Mutating a minibinder against an ArsR-type helix-turn-helix protein

The target's only tryptophan sits near its C-terminus, at the edge of a site made largely of helices and rich in leucine, valine and alanine. The target is an HTH arsR-type domain-containing protein from Ktedonospora formicarum, possibly just one domain of it, and the binder was a 94-residue minibinder. All structures and changes in binding described here were computed from modelled interfaces, and none was measured.

Target sequence: MDRVARQLKALVDPFRLHLLQILAQANETLCVSEIVQRCTLAQPAISCHLCILRDMGLVGVTKQGAYAYYSVKAETLAEVGPWQTRHR

Starting binder: QNEFESSDGNISLRIEKLKGDEESVEITVNGKTFKLKMNEDDIKPVESDASIDELISEAEKLFKKAKKSKDPKAILIAAIGLAILRLISLIASQ

Structure prediction before any mutation:
């Protein structure tokens, strides 16, 4: 109950969904400044939202130099059964 | 932005922030809607035009169609909708 409820609540956040949409529409990985440039909504603490998405397994992170680059893992969402049913 | 819709409009998600920490979530699949309210402690279905299993089946078809189109937005929205519906189903089964 608690973990599934937390996953649902984390997923249905309008700003986090906006971030996923930005990442899905990019053909490349994006650092935080590039994500901010594409945001149509002003939101502080974008890095915190990205960390939540990473912890859920919905974004991947690759470090290059001083910057972290993010991409969406839409296929993880599409395989919902495996990632949500691991603790049957 | 509080509304997320696939390119063909067959699956959409609407999220409204209500008073306090409560949110209303509405997911529509092929014109049939499932609505819930949630806050920090609770998640409640409000109304539904179809069973959760029916909506999941339709969303799975839409996701497969989106993958064939290779439209990143359509793929994402369908995947999100399917994930939400499956999480709701898991909550209801507990």
């Amino acid at each position: 109950m608690d973990r599934v409820a937390r996953q649902l609540k984390a997923l249905v956040d309008p700003f986090r969904l906006h971030l996923l949409q930005i990442l899905a529409q990019a053909n490349e990985t994006l650092c935080v400044s590039e994500i901010v440039q594409r945001c149509t909504l002003a939101q502080p603490a974008i890095s915190c939202h990205l960390c939540i998405l990473r912890d859920m397994g919905l974004v991947g992170v690759t470090k290059q130099g001083a910057y972290a680059y993010y991409s969406v893992k839409a296929e993880t969402l599409a395989e919902v059964g495996p990632w949500q049913t691991r603790h049957r | 932005q509080n509304e997320f819709e696939s390119s063909d409009g067959n699956i959409s998600l609407r999220i409204e922030k209500l008073k306090g920490d409560e949110e209303s979530v509405e997911i529509t699949v092929n014109g049939k809607t499932f609505k819930l309210k949630m806050n920090e402690d609770d998640i409640k279905p409000v109304e539904s035009d179809a069973s959760i299993d029916e909506l999941i089946s339709e969303a799975e078809k839409l996701f497969k169609k989106a993958k064939k189109s290779k439209d990143p937005k359509a793929i994402l929205i369908a995947a999100i909708g399917l994930a939400i519906l499956r999480l709701i189903s898991l909550i209801a089964s507990q």

The binder began with its second helix laid across the target, reaching from Val4 and Leu8 to Leu20, Ala24 and Leu77. Its strands covered the target's Val12, Pro14 and Leu17, and its backbone formed hydrogen bonds with the target's Lys9. Each variant was made from the best design so far and compared with it.

The first mutation, A79P, fell in the binder's second helix, where Ala79 rested against the target's Leu77. The variant ranked lower. Proline still touched Leu77, so the cost probably lay in the backbone, since proline lacks the amide hydrogen that a helix needs for regular hydrogen bonding.

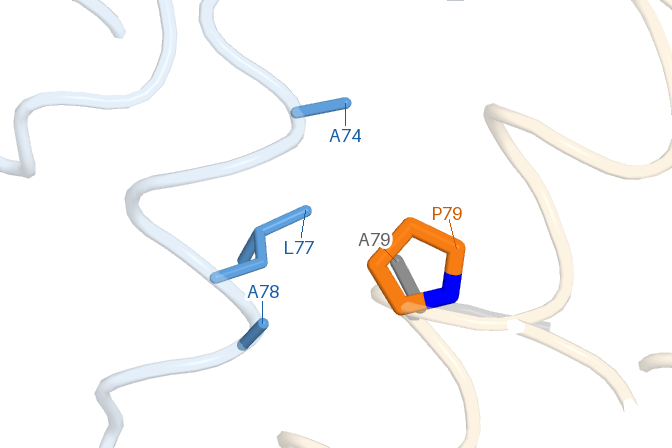
A79P beside the target's Ala74, Leu77 and Ala78, with the old side chain gray, the new one orange and target residues blue. In every panel, a dashed line is a polar contact in that particular model; the description keeps to bonds found in a majority of the models.

N39D and E40D were made together at the end of the binder's fourth strand, where both residues made backbone hydrogen bonds to the target's Lys9. Predicted binding was essentially unchanged, and the pair was not kept. Both aspartates preserved those bonds, as one might expect of contacts that use the main chain.

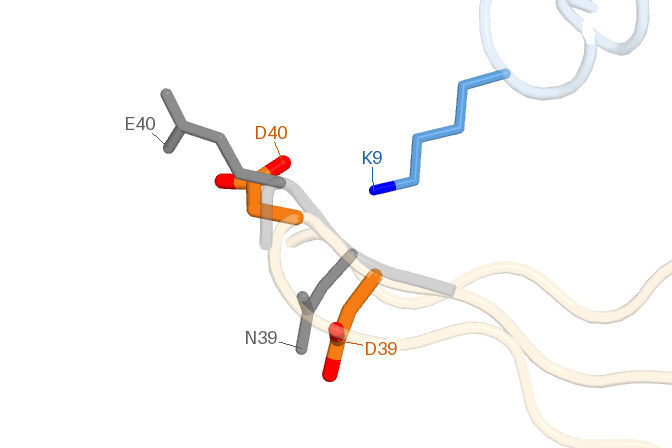
N39D and E40D with the target's Lys9.

L87T shortened a leucine in the second helix that lay against the target's Val4, Gln7 and Leu8. This variant ranked level with the starting design, which stayed in place. Threonine kept Val4 and Leu8, gave up Gln7 and hydrogen-bonded to the target's Gln84. A smaller, more polar side chain was evidently tolerated.

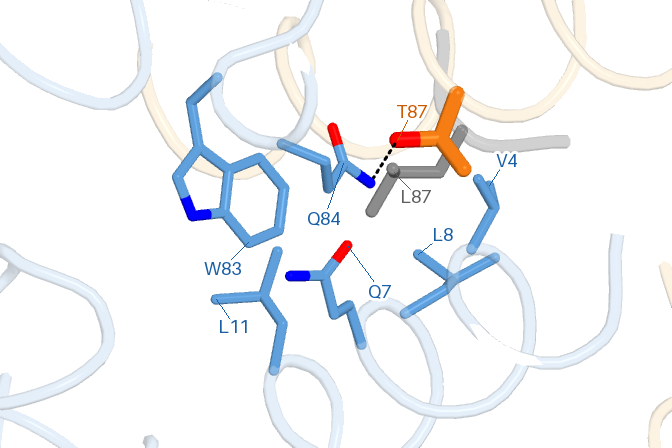
L87T among the target's Val4, Gln7, Leu8, Leu11, Trp83 and Gln84.

F63Y added a hydroxyl to a ring in the binder's first helix that touched the target's Ala78. It was predicted to improve binding, and the variant became the best design so far. Tyrosine still touched Ala78, while the binder's Ala79 gained the target's Ala74 and its Leu87 gained Trp83 and Gln84. The second helix may have settled more closely, though the contacts do not show how the hydroxyl would cause that.

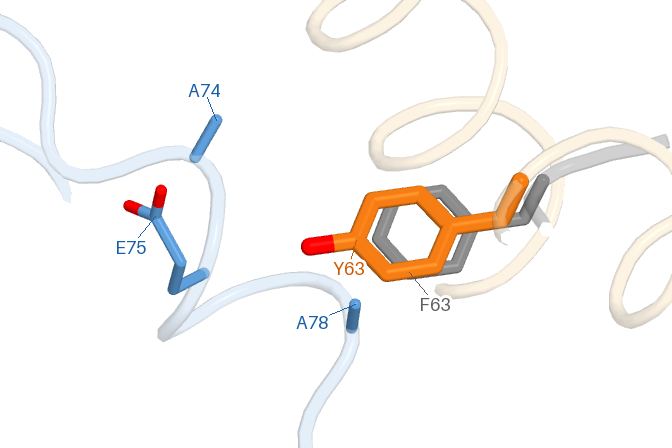
F63Y near the target's Ala74, Glu75 and Ala78.

With Tyr63 carried forward, L76Q put an amide in place of a second-helix leucine that lay over the target's Leu20, Gln21 and Ala24. The variant ranked far lower. Glutamine held Ala24 and reached Val72 but left Leu20 and Gln21, and the binder's Ile80 lost the target's Leu17. A polar group probably made a poor cover for this largely hydrophobic patch.

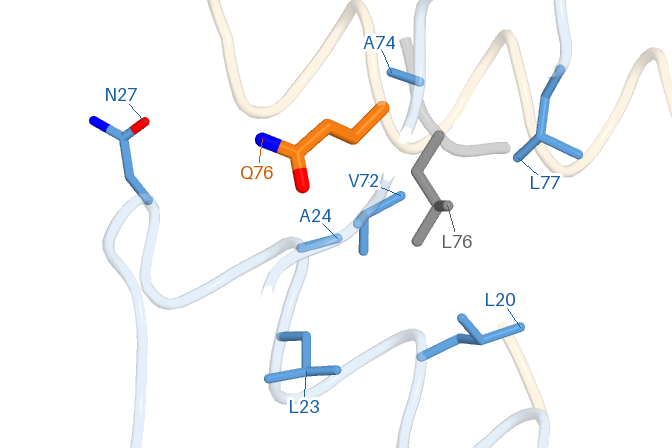
L76Q with nearby target residues, including Leu20, Ala24 and Val72.

In the binder's second strand, Ile15 covered the target's Val12 and Pro14, and I15S exchanged it for a small polar residue. The mutation was predicted to impair binding severely. Serine stayed against Pro14 and hydrogen-bonded to the backbone of Val12, but that bond apparently could not make up for the lost hydrophobic bulk.

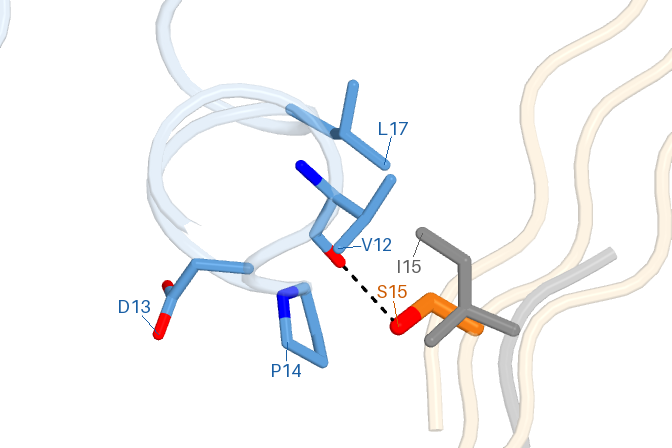
I15S beside the target's Val12, Asp13, Pro14 and Leu17.

The next variant combined Y63F, restoring the original ring against the target's Ala78, with I91W near the end of the second helix, where isoleucine touched the target's Val4 and Ala5. It ranked lower. Phe63 kept Ala78, whereas Trp91 only grazed Val4 and no longer reached Ala5. The tryptophan may have fitted poorly, but phenylalanine had already ranked below tyrosine at position 63, so the reversion alone could explain the drop.

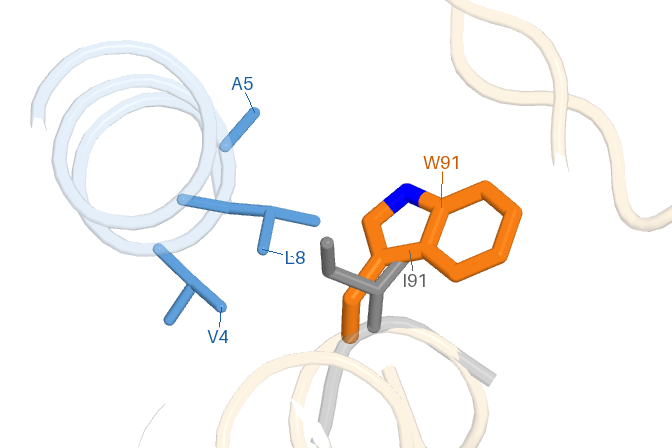
I91W near the target's Val4, Ala5 and Leu8.

L87A cut back a leucine that by then contacted the target's Val4, Gln7, Leu8, Trp83 and Gln84. The ranking hardly moved, and leucine was retained. Alanine merely brushed Val4, while the binder's Tyr63 gained a hydrogen bond and its Lys67 a salt bridge, both to the target's Glu79. Either these compensated, or Leu87 contributed less than its many neighbours suggested.

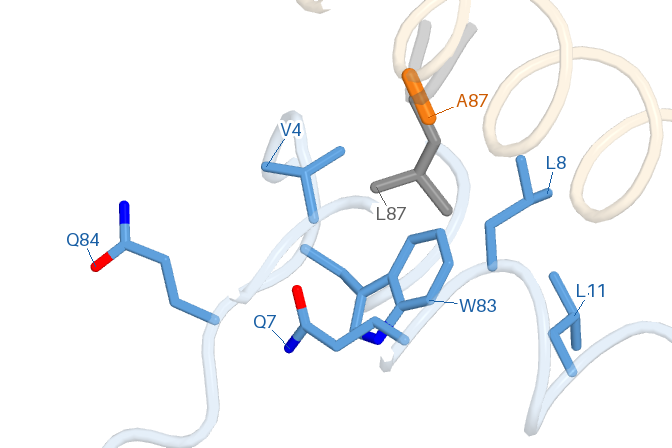
L87A among the target's Val4, Gln7, Leu8, Leu11, Trp83 and Gln84.

I15S was then paired with L87M, changing both the isoleucine over the target's Val12 and Pro14 and the leucine beside its Val4, Leu8 and Trp83. Together they ranked far lower. Ser15 again bonded to the Val12 backbone, and Met87 kept Val4, Gln7 and Leu8 but not Trp83 or Gln84. The binder's Glu23 also came close to the like-charged target Asp13. Because I15S alone had caused a large drop, there was no need to blame the methionine.

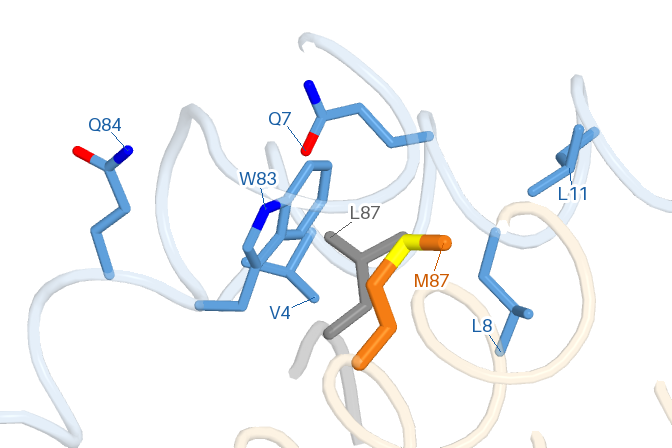
L87M, from the variant with I15S, beside the target's Val4, Gln7, Leu8, Leu11, Trp83 and Gln84.

A83P altered an alanine in the middle of the second helix that touched the target's Leu77. Predicted binding was badly impaired. Proline kept that contact, but along the helix the binder's Leu76, Ala79 and Leu82 lost the target's Leu20, Leu77 and Ala78, respectively. That pattern suggests a distorted helix that no longer lay evenly on the site.

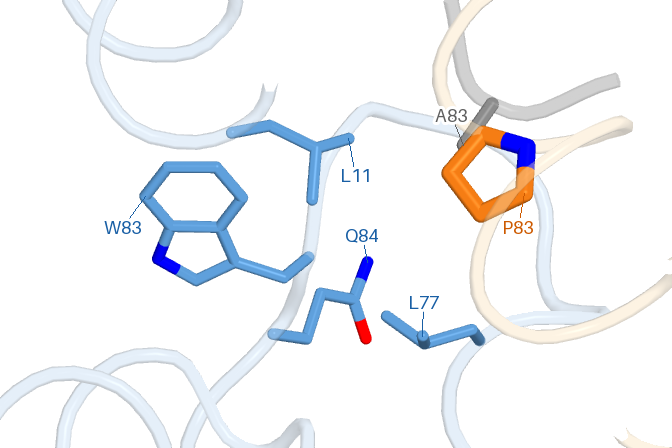
A83P near the target's Leu11, Leu77, Trp83 and Gln84.

Another variant joined L87M, at the leucine by the target's Val4, Leu8 and Trp83, to E23N, at a third-strand glutamate with no lasting target contact. It ranked about the same and was not adopted. Asn23 stayed clear of the target too, and Met87 kept all of leucine's partners except Gln84. This supported the idea that serine had driven the drop when I15S and L87M were combined.

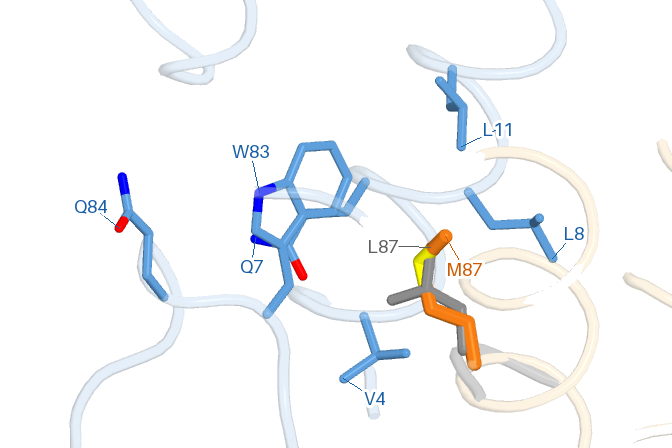
L87M, from the variant with E23N, beside the target's Val4, Gln7, Leu8, Leu11, Trp83 and Gln84.

I80Y enlarged a second-helix residue that sat against the target's Leu17. The variant ranked lower. Tyrosine reached Leu11, Leu17, Leu20 and Leu77 and hydrogen-bonded to the Leu11 backbone, yet the binder's Leu82 lost the target's Ala78, and its Leu87 and Leu90 lost Gln84. The ring may have gained its own contacts by propping the rest of the helix away.

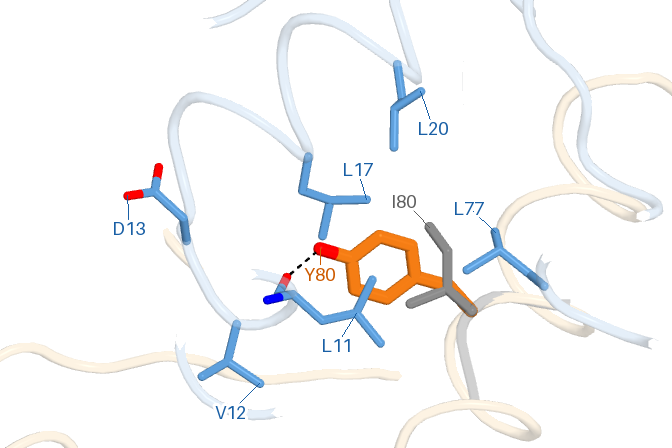
I80Y among the target's Leu11, Val12, Asp13, Leu17, Leu20 and Leu77.

Y63H offered the target's Ala78 a smaller, more polar ring than the tyrosine that had touched it. This was predicted to impair binding. Histidine still met Ala78, but two contacts that had arrived with tyrosine disappeared, binder Ala79 to target Ala74 and binder Leu87 to target Gln84. Since phenylalanine also trailed tyrosine, ring size and the hydroxyl may both have mattered.

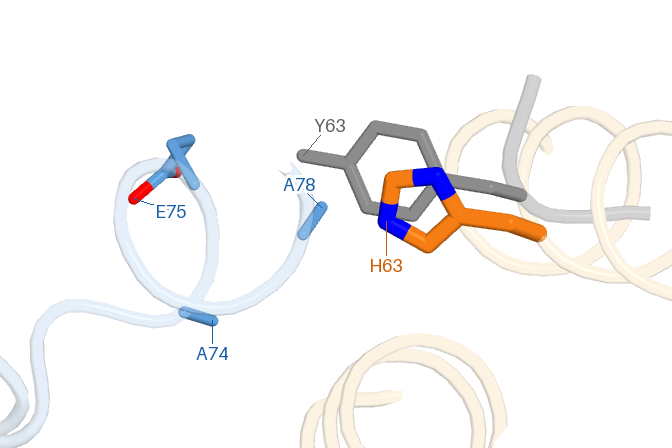
Y63H near the target's Ala74, Glu75 and Ala78.

In the first strand, F4K replaced an aromatic ring that lay against the target's Leu17, His18 and Gln21 with a flexible, charged chain. The variant fell far down the ranking. Lysine made no persistent contact with the target, and the binder's Ala79 and Leu87 also lost partners. The ring had probably anchored this edge of the sheet.

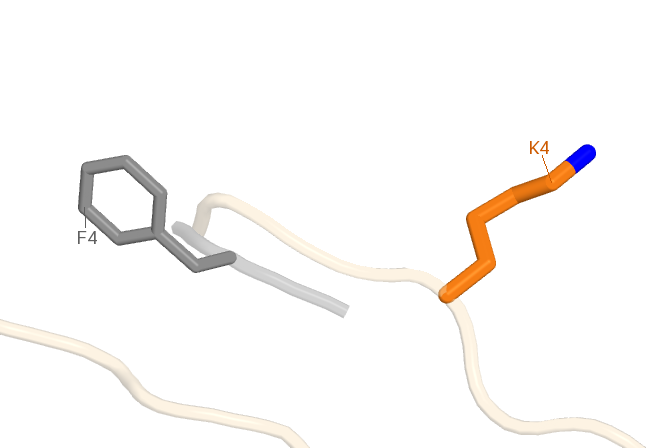
F4K, with the old binder laid onto the new pose and no target residue near enough to draw.

I15L swapped the isoleucine over the target's Val12 and Pro14 for its isomer. No real change in binding was predicted, so isoleucine stayed. Leucine covered both residues. Taken with the serine result, this suggested that hydrophobic bulk mattered here more than exact branching.

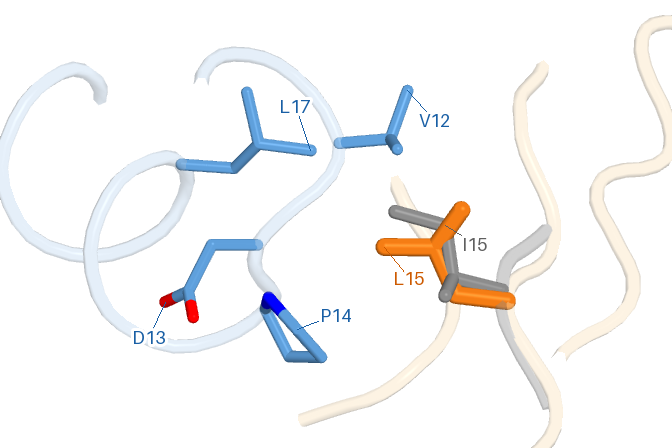
I15L beside the target's Val12, Asp13, Pro14 and Leu17.

D8A removed a first-strand charge that had no stable target contact, and in the same variant K73V replaced a second-helix lysine that touched the target's Gln25. The pair ranked higher and became the best design so far. Ala8 remained off the interface, while Val73 touched both Ala24 and Gln25. The binder also gained a hydrogen bond from Ser6 to the target's Gln21 and a salt bridge from Lys17 to its Asp13. Valine may have extended the hydrophobic cover beside binder Leu76, but neither mutation was tried alone, so the credit cannot be assigned.

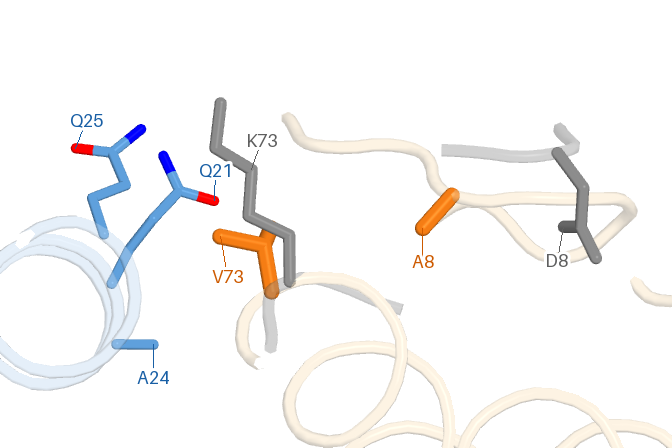
K73V and D8A with the target's Gln21, Ala24 and Gln25.

That variant, carrying D8A, F63Y and K73V, was the best overall. It ranked far higher than the starting design, and its interface was predicted with confidence.

Final binder: QNEFESSAGNISLRIEKLKGDEESVEITVNGKTFKLKMNEDDIKPVESDASIDELISEAEKLYKKAKKSKDPVAILIAAIGLAILRLISLIASQ

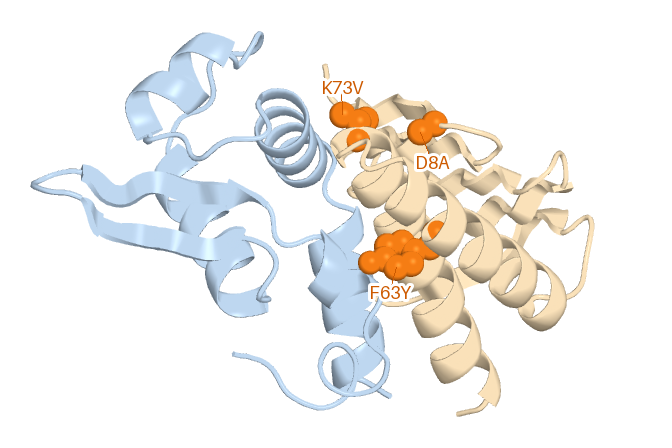
The final complex, with the target pale blue, the binder pale orange and side chains that differ from the start as orange spheres.

For this target, the predictions favor hydrophobic cover from both the sheet and the second helix. The binder positions that appeared to carry the interface were Phe4, an aromatic ring against the target's Leu17 and His18; Ile15 or a leucine, over its Val12 and Pro14; and Leu76, over its Leu20 and Ala24. Tyrosine was the preferred ring at binder position 63, beside the target's Ala78, and isoleucine was preferred to the bulkier tyrosine at position 80. Val73 and Ala8 were favored as a pair. Binder position 87 tolerated varied side chains, and positions 39 and 40 kept their backbone bonds to the target's Lys9 as aspartates.

The predictions argue against polar or charged replacements at binder positions 4, 15 and 76, and against proline in place of the helical alanines at 79 and 83. They also discourage trading well-fitted hydrophobic packing for a new hydrogen bond, as both Ser15 and Tyr80 gained one and still ranked lower.